# Reshaping a minibinder for the tail terminator

Our target is the tail terminator.

Target sequence: MKREWVRYFVQQLKSLVEDDAVVIYEEDVCEKMQDIFDTIPVKYNMNIIAEEMFGGEAYYFKLVGNNNKEEFMELANNLEYLLRNNMVVVKSYTDFNNICNVIGRLGIKHKREVETNFAYERIWVIGIDREWK

Starting binder sequence: RRTLDLSKPENRELFAFAAKNLANLAAFVDPDDPEQVAKFDRRMEALLRNGRGLSEELDELARRYRAAPSGSLEKLVLGFKIGVAAERLARQ

Backbone model:
């Protein structure tokens, strides 16, 4: 999957978290969203919407029940940062695990490090190849 | 061709989400790929049918969009503007 399409995917994740819903036109993006949501604790449903009204099939994702929206927004922001900078640092194992699950399902090669910062806090570092296009 | 009844709040909300996705998608369409351009145009035309008469602003953007050359960057920029405007108008 190209870096550009992963950036588009992350934008849709942000929209879903911000608005509690998102409409997706791309079947491959829809499939990847469902694959990813199986690996993180998100509660959602998806409905296929009539072709005639949308110029083709559309996929309507909605958050349902109680979701930790702060956690999912942090995930989206961390993914965006990672794609922009080829590296991201987090201080939470939950954030680290969620990022790794997502980029693993997207097939993105990455390196992981556990370090101690100058304040003796545990941090997790995730890096991706800057030459990956 | 069937359209969404935008007097219903649930349909207006759905229309807003559809418009937002098209605005986001416009930046990722390759103007030199006829299949991508054609798919984007089908989605945009459906949005414009659903939004007909919603505002003079949107109807004017629709006229400019339809007049723009197929596969041009100008047309994709208009598609982006339509998506942004349609979402905003739907949420008023």
């Amino acid at each position: 999957m190209k870096r550009e399409w992963v950036r588009y995917f992350v934008q849709q994740l942000k929209s879903l978290v911000e608005d509690d819903a998102v409409v997706i036109y791309e079947e491959d993006v829809c499939e990847k969203m469902q694959d990813i949501f199986d690996t993180i604790p998100v509660k959602y449903n998806m409905n296929i919407i009539a072709e005639e009204m949308f110029g083709g099939e559309a996929y309507y994702f909605k958050l349902v029940g109680n979701n930790n929206k702060e956690e999912f927004m942090e995930l989206a922001n961390n993914l965006e940062y990672l794609l922009r900078n080829n590296m991201v640092v987090v201080k939470s194992y939950t954030d680290f695990n969620n990022i790794c699950n997502v980029i693993g399902r997207l097939g993105i090669k990455h390196k992981r490090e556990v370090e101690t910062n100058f304040a003796y806090e545990r941090i997790w570092v995730i890096g991706i190849d800057r030459e990956w296009k | 061709r069937r359209t969404l009844d935008l007097s219903k709040p649930e349909n207006r909300e759905l229309f807003a989400f559809a418009a937002k996705n098209l605005a986001n998608l416009a930046a990722f369409v390759d103007p030199d790929d006829p299949e991508q351009v054609a798919k984007f145009d089908r989605r945009m035309e459906a949005l414009l049918r659903n939004g007909r008469g919603l505002s003079e602003e949107l109807d004017e953007l629709a006229r400019r969009y339809r007049a723009a050359p197929s596969g041009s960057l100008e047309k994709l920029v208009l598609g982006f503007k339509i998506g942004v405007a349609a979402e905003r108008l739907a949420r008023q």

Every structure and outcome here comes from a computer prediction of the interface, and none from measurement.

## Around the target's Y25 and F54

We begin with R2F+N21H, and the modelled interaction stays about the same. Binder F2 rests against target E52, which the arginine only grazed. Binder H21 lies on target V22 and V23, but lacks the asparagine's hydrogen bond to the V23 backbone and its contact with Y25. The starting design remains our incumbent, the one to beat.

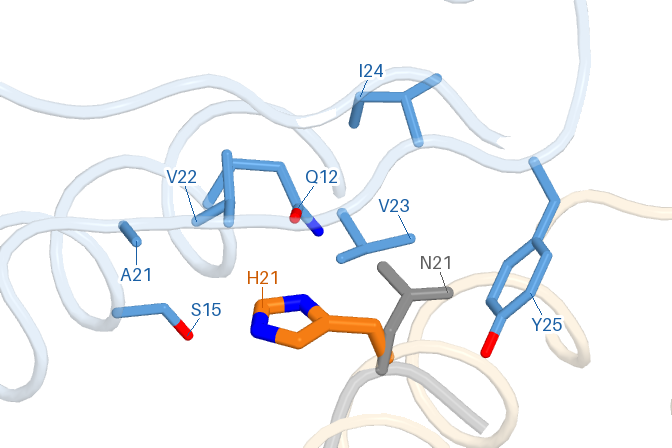
N21H beside target V22, V23 and Y25, with the old side chain gray, the new one orange and target residues blue. Each close-up shows one of several predicted models, with close polar atoms joined by dashes; the discussion ignores those that don't recur across predictions.

Next comes R43H, and the modelled interaction gets stronger. The arginine, on binder helix 2, hydrogen-bonds to the target backbone at Y25, F54, G56 and E57. Histidine keeps only the F54 bond and settles against Y25 and G56, while binder K39 gains a bond to the Y25 backbone. A compact ring may fit these loops better than a long, flexible chain. We carry R43H forward.

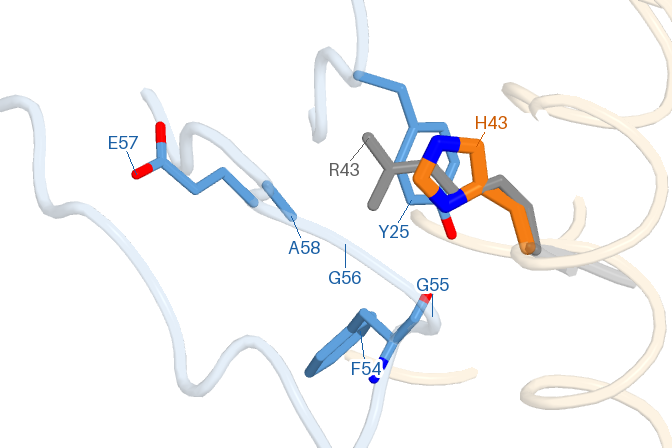
R43H among target Y25, F54, G56 and E57.

With T3I, the predicted interaction is essentially unchanged. Threonine and isoleucine alike only brush target M53 from the binder's opening loop, so the added hydrophobicity probably has little to act on. We keep T3.

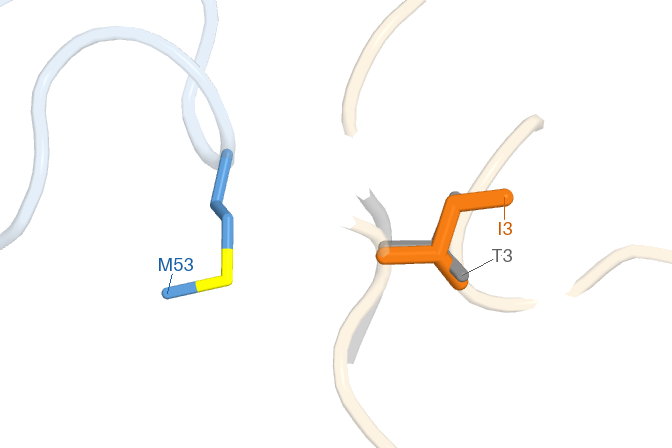
T3I next to target M53.

L4M+K39I weakens the modelled interaction. Methionine covers target M53 and F54, as leucine does. Isoleucine lies against target Y25 and E26, but its hydrocarbon side chain cannot replace the lysine's hydrogen bond to the Y25 backbone. That loss is a plausible cause, though we cannot separate the two mutations.

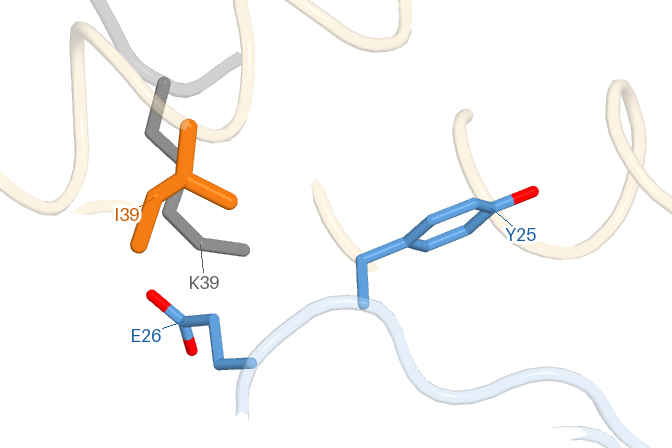
K39I with target Y25 and E26.

Now take A18L+H43G: the predicted interaction becomes far weaker, and the binder has no reliable placement. In the incumbent, binder A18 sits against target F54, and H43 bonds to that residue's backbone. Leucine may crowd a space suited to alanine, while glycine removes the ring and tends to loosen a helix.

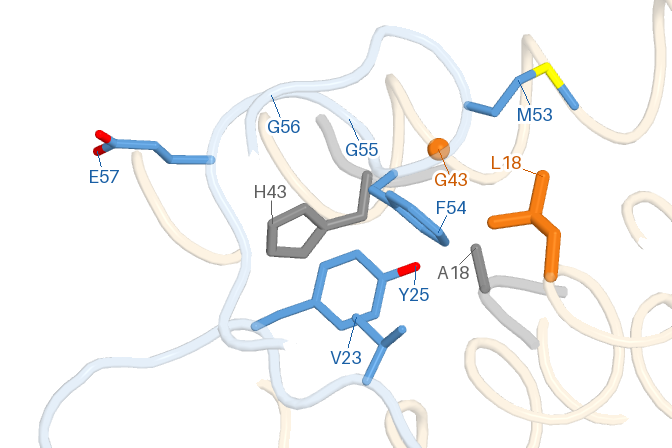
A18L+H43G near target Y25, F54 and G56.

## Helix 1 and the opening loop

F17K+A46F makes the modelled interaction much weaker, leaving no trustworthy new contacts to inspect. Binder F17 had rested on target D19, A21, V23 and Y60, and binder A46 on target F54. Lysine could pair with D19 in principle, but may cover the nonpolar neighbours poorly. Alternatively, phenylalanine may be too large for position 46.

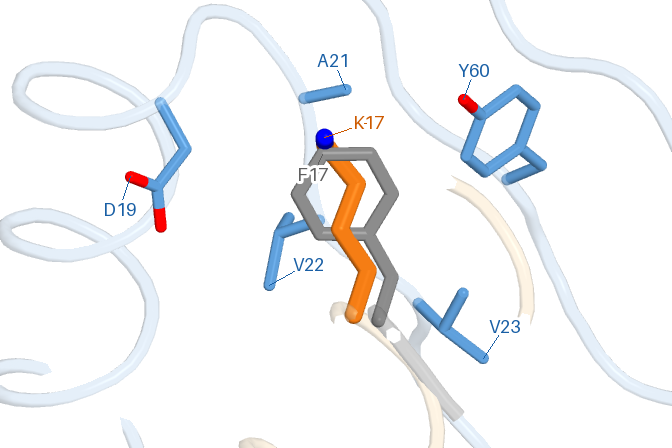
F17K facing target D19, A21, V23 and Y60.

What about L4K? The predicted interaction gets weaker. Lysine forms a salt bridge with target E51 and still touches M53, but gives up the leucine's contact with F54. A new charge pair apparently does not make up for losing a hydrophobic side chain here.

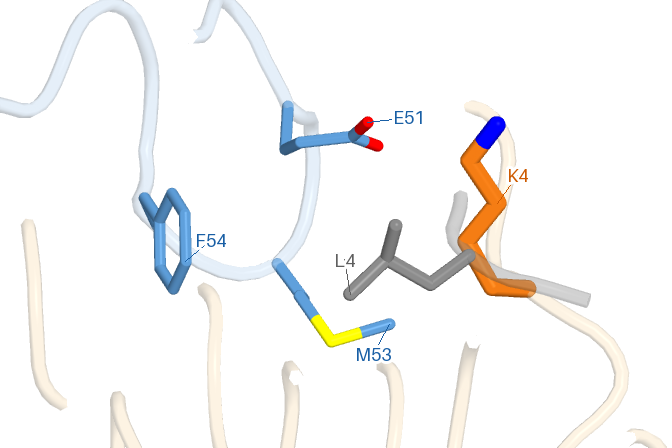
L4K alongside target E51, M53 and F54.

For E13R+N24R, modelled binding weakens sharply, and the binder's position becomes uncertain. The old contacts offer little explanation: binder E13 only skims target Y60, and binder N24 only skims target Y8, Q11, Q12 and S15. Added bulk or positive charge could be responsible.

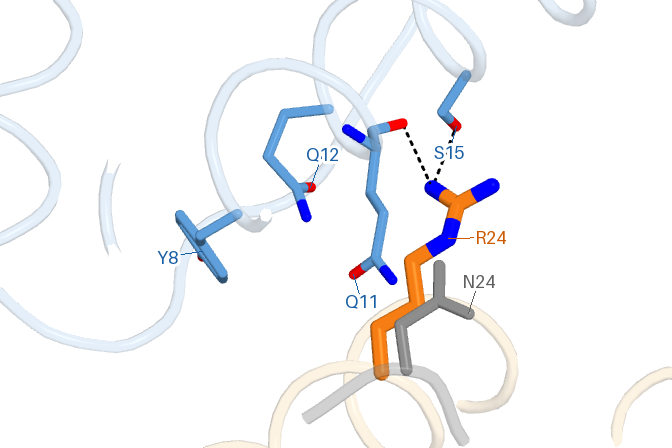
N24R opposite target Y8, Q11, Q12 and S15.

The next design, L22F+R49K, gives a far weaker predicted interaction, with no dependable arrangement of the two chains. Binder L22 had leaned on target Y25, while binder R49 scarcely reached target E52. Since lysine preserves the charge, crowding by the larger ring at 22 is the likelier suspect, though it is not tested alone.

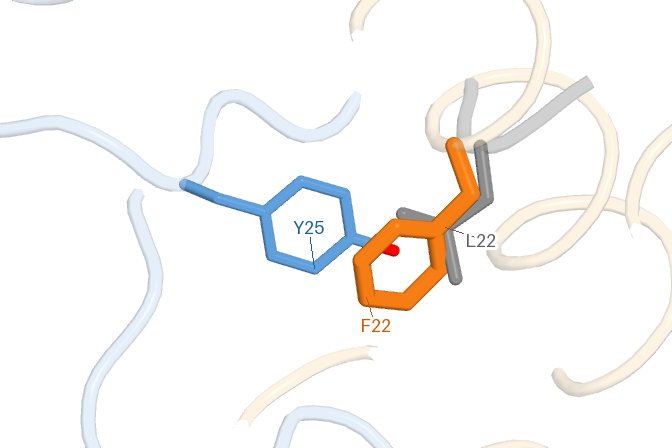
L22F beside target Y25.

With N24Q+F28Y, the modelled interaction grows stronger. Glutamine, one carbon longer than asparagine, turns a glancing contact into a hydrogen bond with target Q12. Tyrosine keeps an aromatic ring against target E4, W5 and Y8 and adds a hydrogen bond to Q11, although contact with R7 goes. Either mutation could help along this partly polar target helix, and both enter the incumbent.

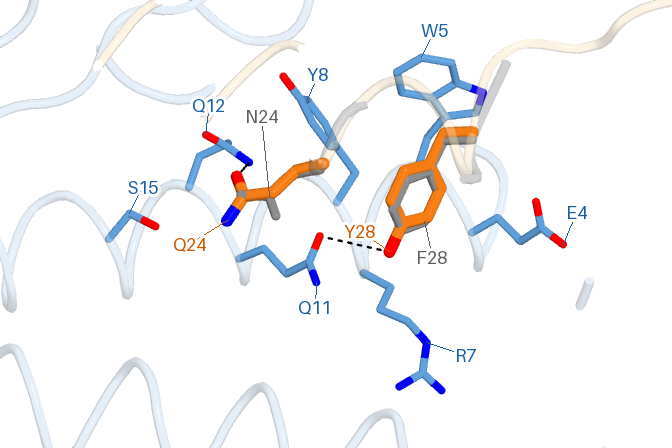
N24Q+F28Y along target W5, Y8, Q11 and Q12.

Then L22V: the predicted interaction weakens. Valine still touches target Y25, and binder Q24 even gains a hydrogen bond to target S15, so the contacts alone do not explain the result. Valine is shorter than leucine and less comfortable in a helix, which may matter.

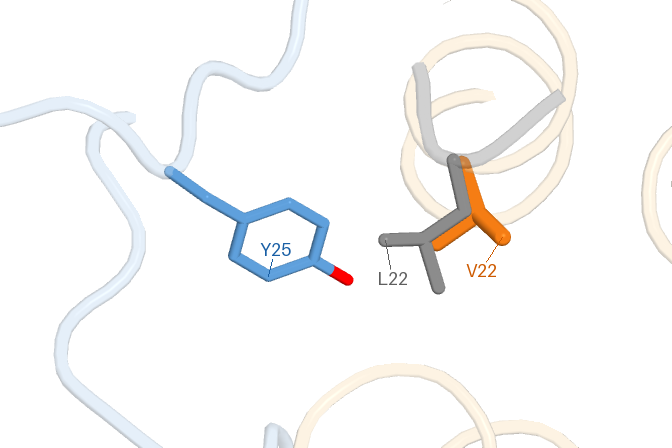
L22V next to target Y25.

## The target's Y60 and the nearby loops

E13D+H43S leaves the modelled interaction weaker. Aspartate loses the glutamate's faint contact with target Y60. Serine still meets target Y25, but lacks the histidine's contact with G56 and its bond to the F54 backbone. Serine may simply be too short, although E13D could contribute.

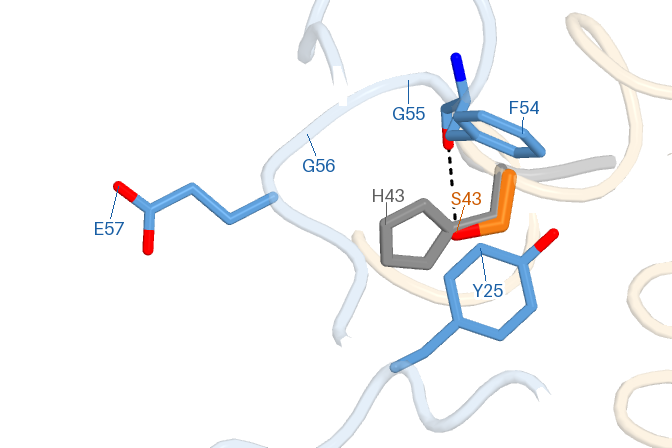
H43S with target Y25, F54 and G56.

When we try L14F+Q24L, predicted binding gets weaker. Phenylalanine retains the leucine's target partners, I49, F54 and Y60, and adds V23 and A58. Binder L24 touches target Y8 but cannot hydrogen-bond to Q12, and binder N21 loses its own bond to Q12. Broader hydrophobic contact seems not to offset the polar losses.

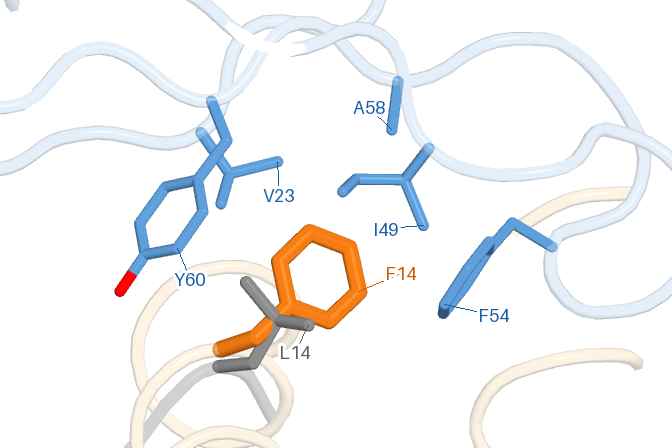
L14F amid target V23, I49, F54, A58 and Y60.

F17H+Q36K strengthens the modelled interaction. Histidine keeps the phenylalanine's contacts with target D19, A21, V23 and Y60, and a polar ring may suit that acidic edge. At binder position 36, a light touch on target W5 becomes one on E26, whose charge complements lysine. Binder K20 also gains a salt bridge with target E18, while binder Y28 loses its bond to target Q11. We keep both mutations without knowing which matters more.

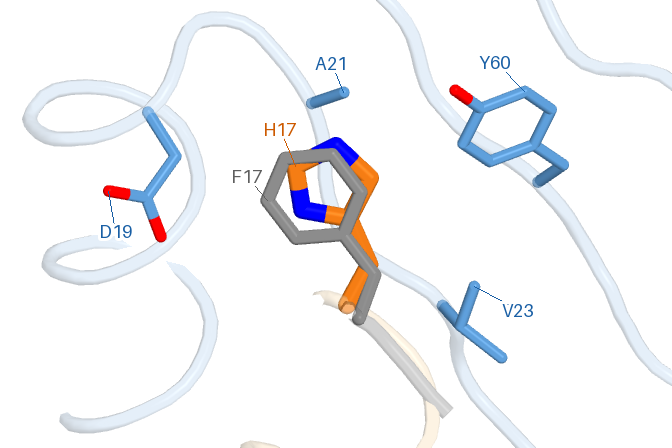
F17H against target D19, A21, V23 and Y60.

Moving to L4I+A46D, we get a weaker predicted interaction. Isoleucine holds on to target M53 but loses F54, echoing L4K. Aspartate keeps the alanine's contact with F54 and adds a hydrogen bond to the target's G55 backbone, yet placing a charge beside a hydrophobic ring may cost more than that bond returns.

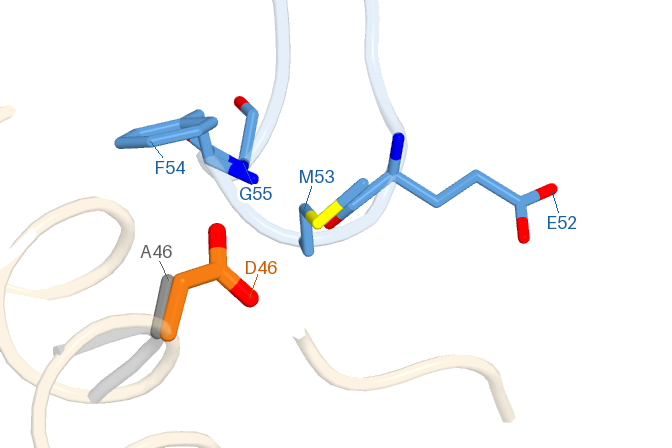
A46D near target M53, F54 and G55.

## From the target's Y8 to Y25

With R1K+L25T, the modelled interaction becomes stronger. Lysine preserves the arginine's charge and its contact with target E52. Threonine gives up the leucine's contact with target E26, but stays against Y8 and now hydrogen-bonds to it. That bond is an appealing explanation, though neither mutation is tested alone. Both join the incumbent.

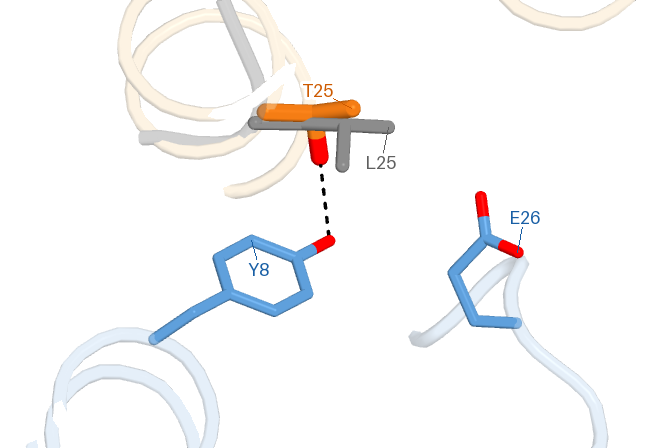
L25T with target Y8 and E26.

H43V makes the predicted interaction far weaker. Valine touches target Y25, but loses G56 and has no side-chain donor for the F54 backbone. Binder N21 also loses its hold on target Q12 and Y25. Because this is a single mutation, we can trace the decline to replacing the histidine.

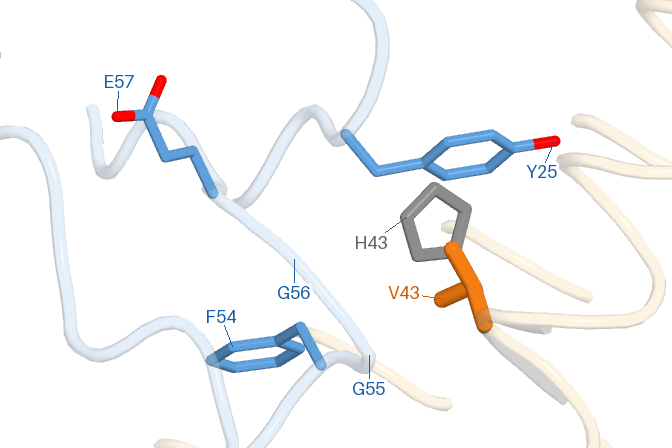
H43V among target Y25, F54 and G56.

## The whole interface

The best design overall carries R1K+F17H+N24Q+L25T+F28Y+Q36K+R43H. Its modelled interaction is far stronger than the starting design's, and its interface is predicted with confidence.

Final binder sequence: KRTLDLSKPENRELFAHAAKNLAQTAAYVDPDDPEKVAKFDRHMEALLRNGRGLSEELDELARRYRAAPSGSLEKLVLGFKIGVAAERLARQ

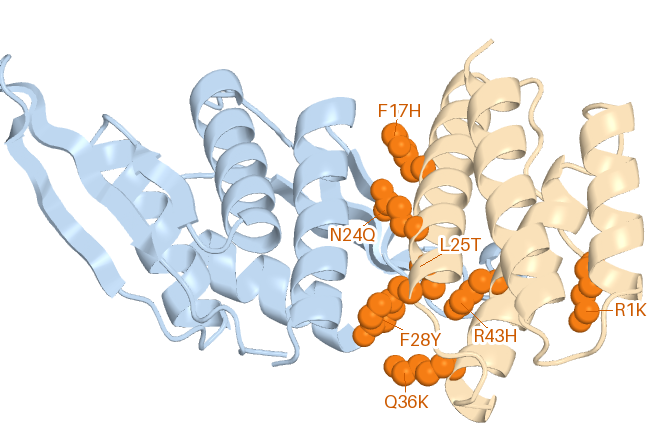
The final complex, with the target pale blue, the binder pale orange and side chains that differ from the start as orange spheres.

So what does this target want? The predictions most clearly favor histidine at binder position 43, where a compact ring can lie against target Y25 and G56 while bonding to the F54 backbone. Nearby, they favor moderate hydrophobic side chains: binder L4 on target M53, L14 on target I49, F54 and Y60, and L22 on target Y25. Binder A18 and A46 appear best left small beside F54, though that evidence comes from paired mutations.

Along the target's helix, the favored design offers hydrogen-bonding side chains: binder N21 and Q24 to target Q12, and binder T25 to target Y8. Rings at binder positions 17 and 28 cover the patches around target Y60 and W5, respectively. Binder K20 pairs with target E18 and D19, binder K36 pairs with target E26, and binder K39 bonds to the target's Y25 backbone.

The predictions disfavor lysine at binder position 4 and valine at 22 or 43. More tentatively, they warn against extra bulk at 18, 22 and 46, and against long, positively charged side chains at 17 and 24.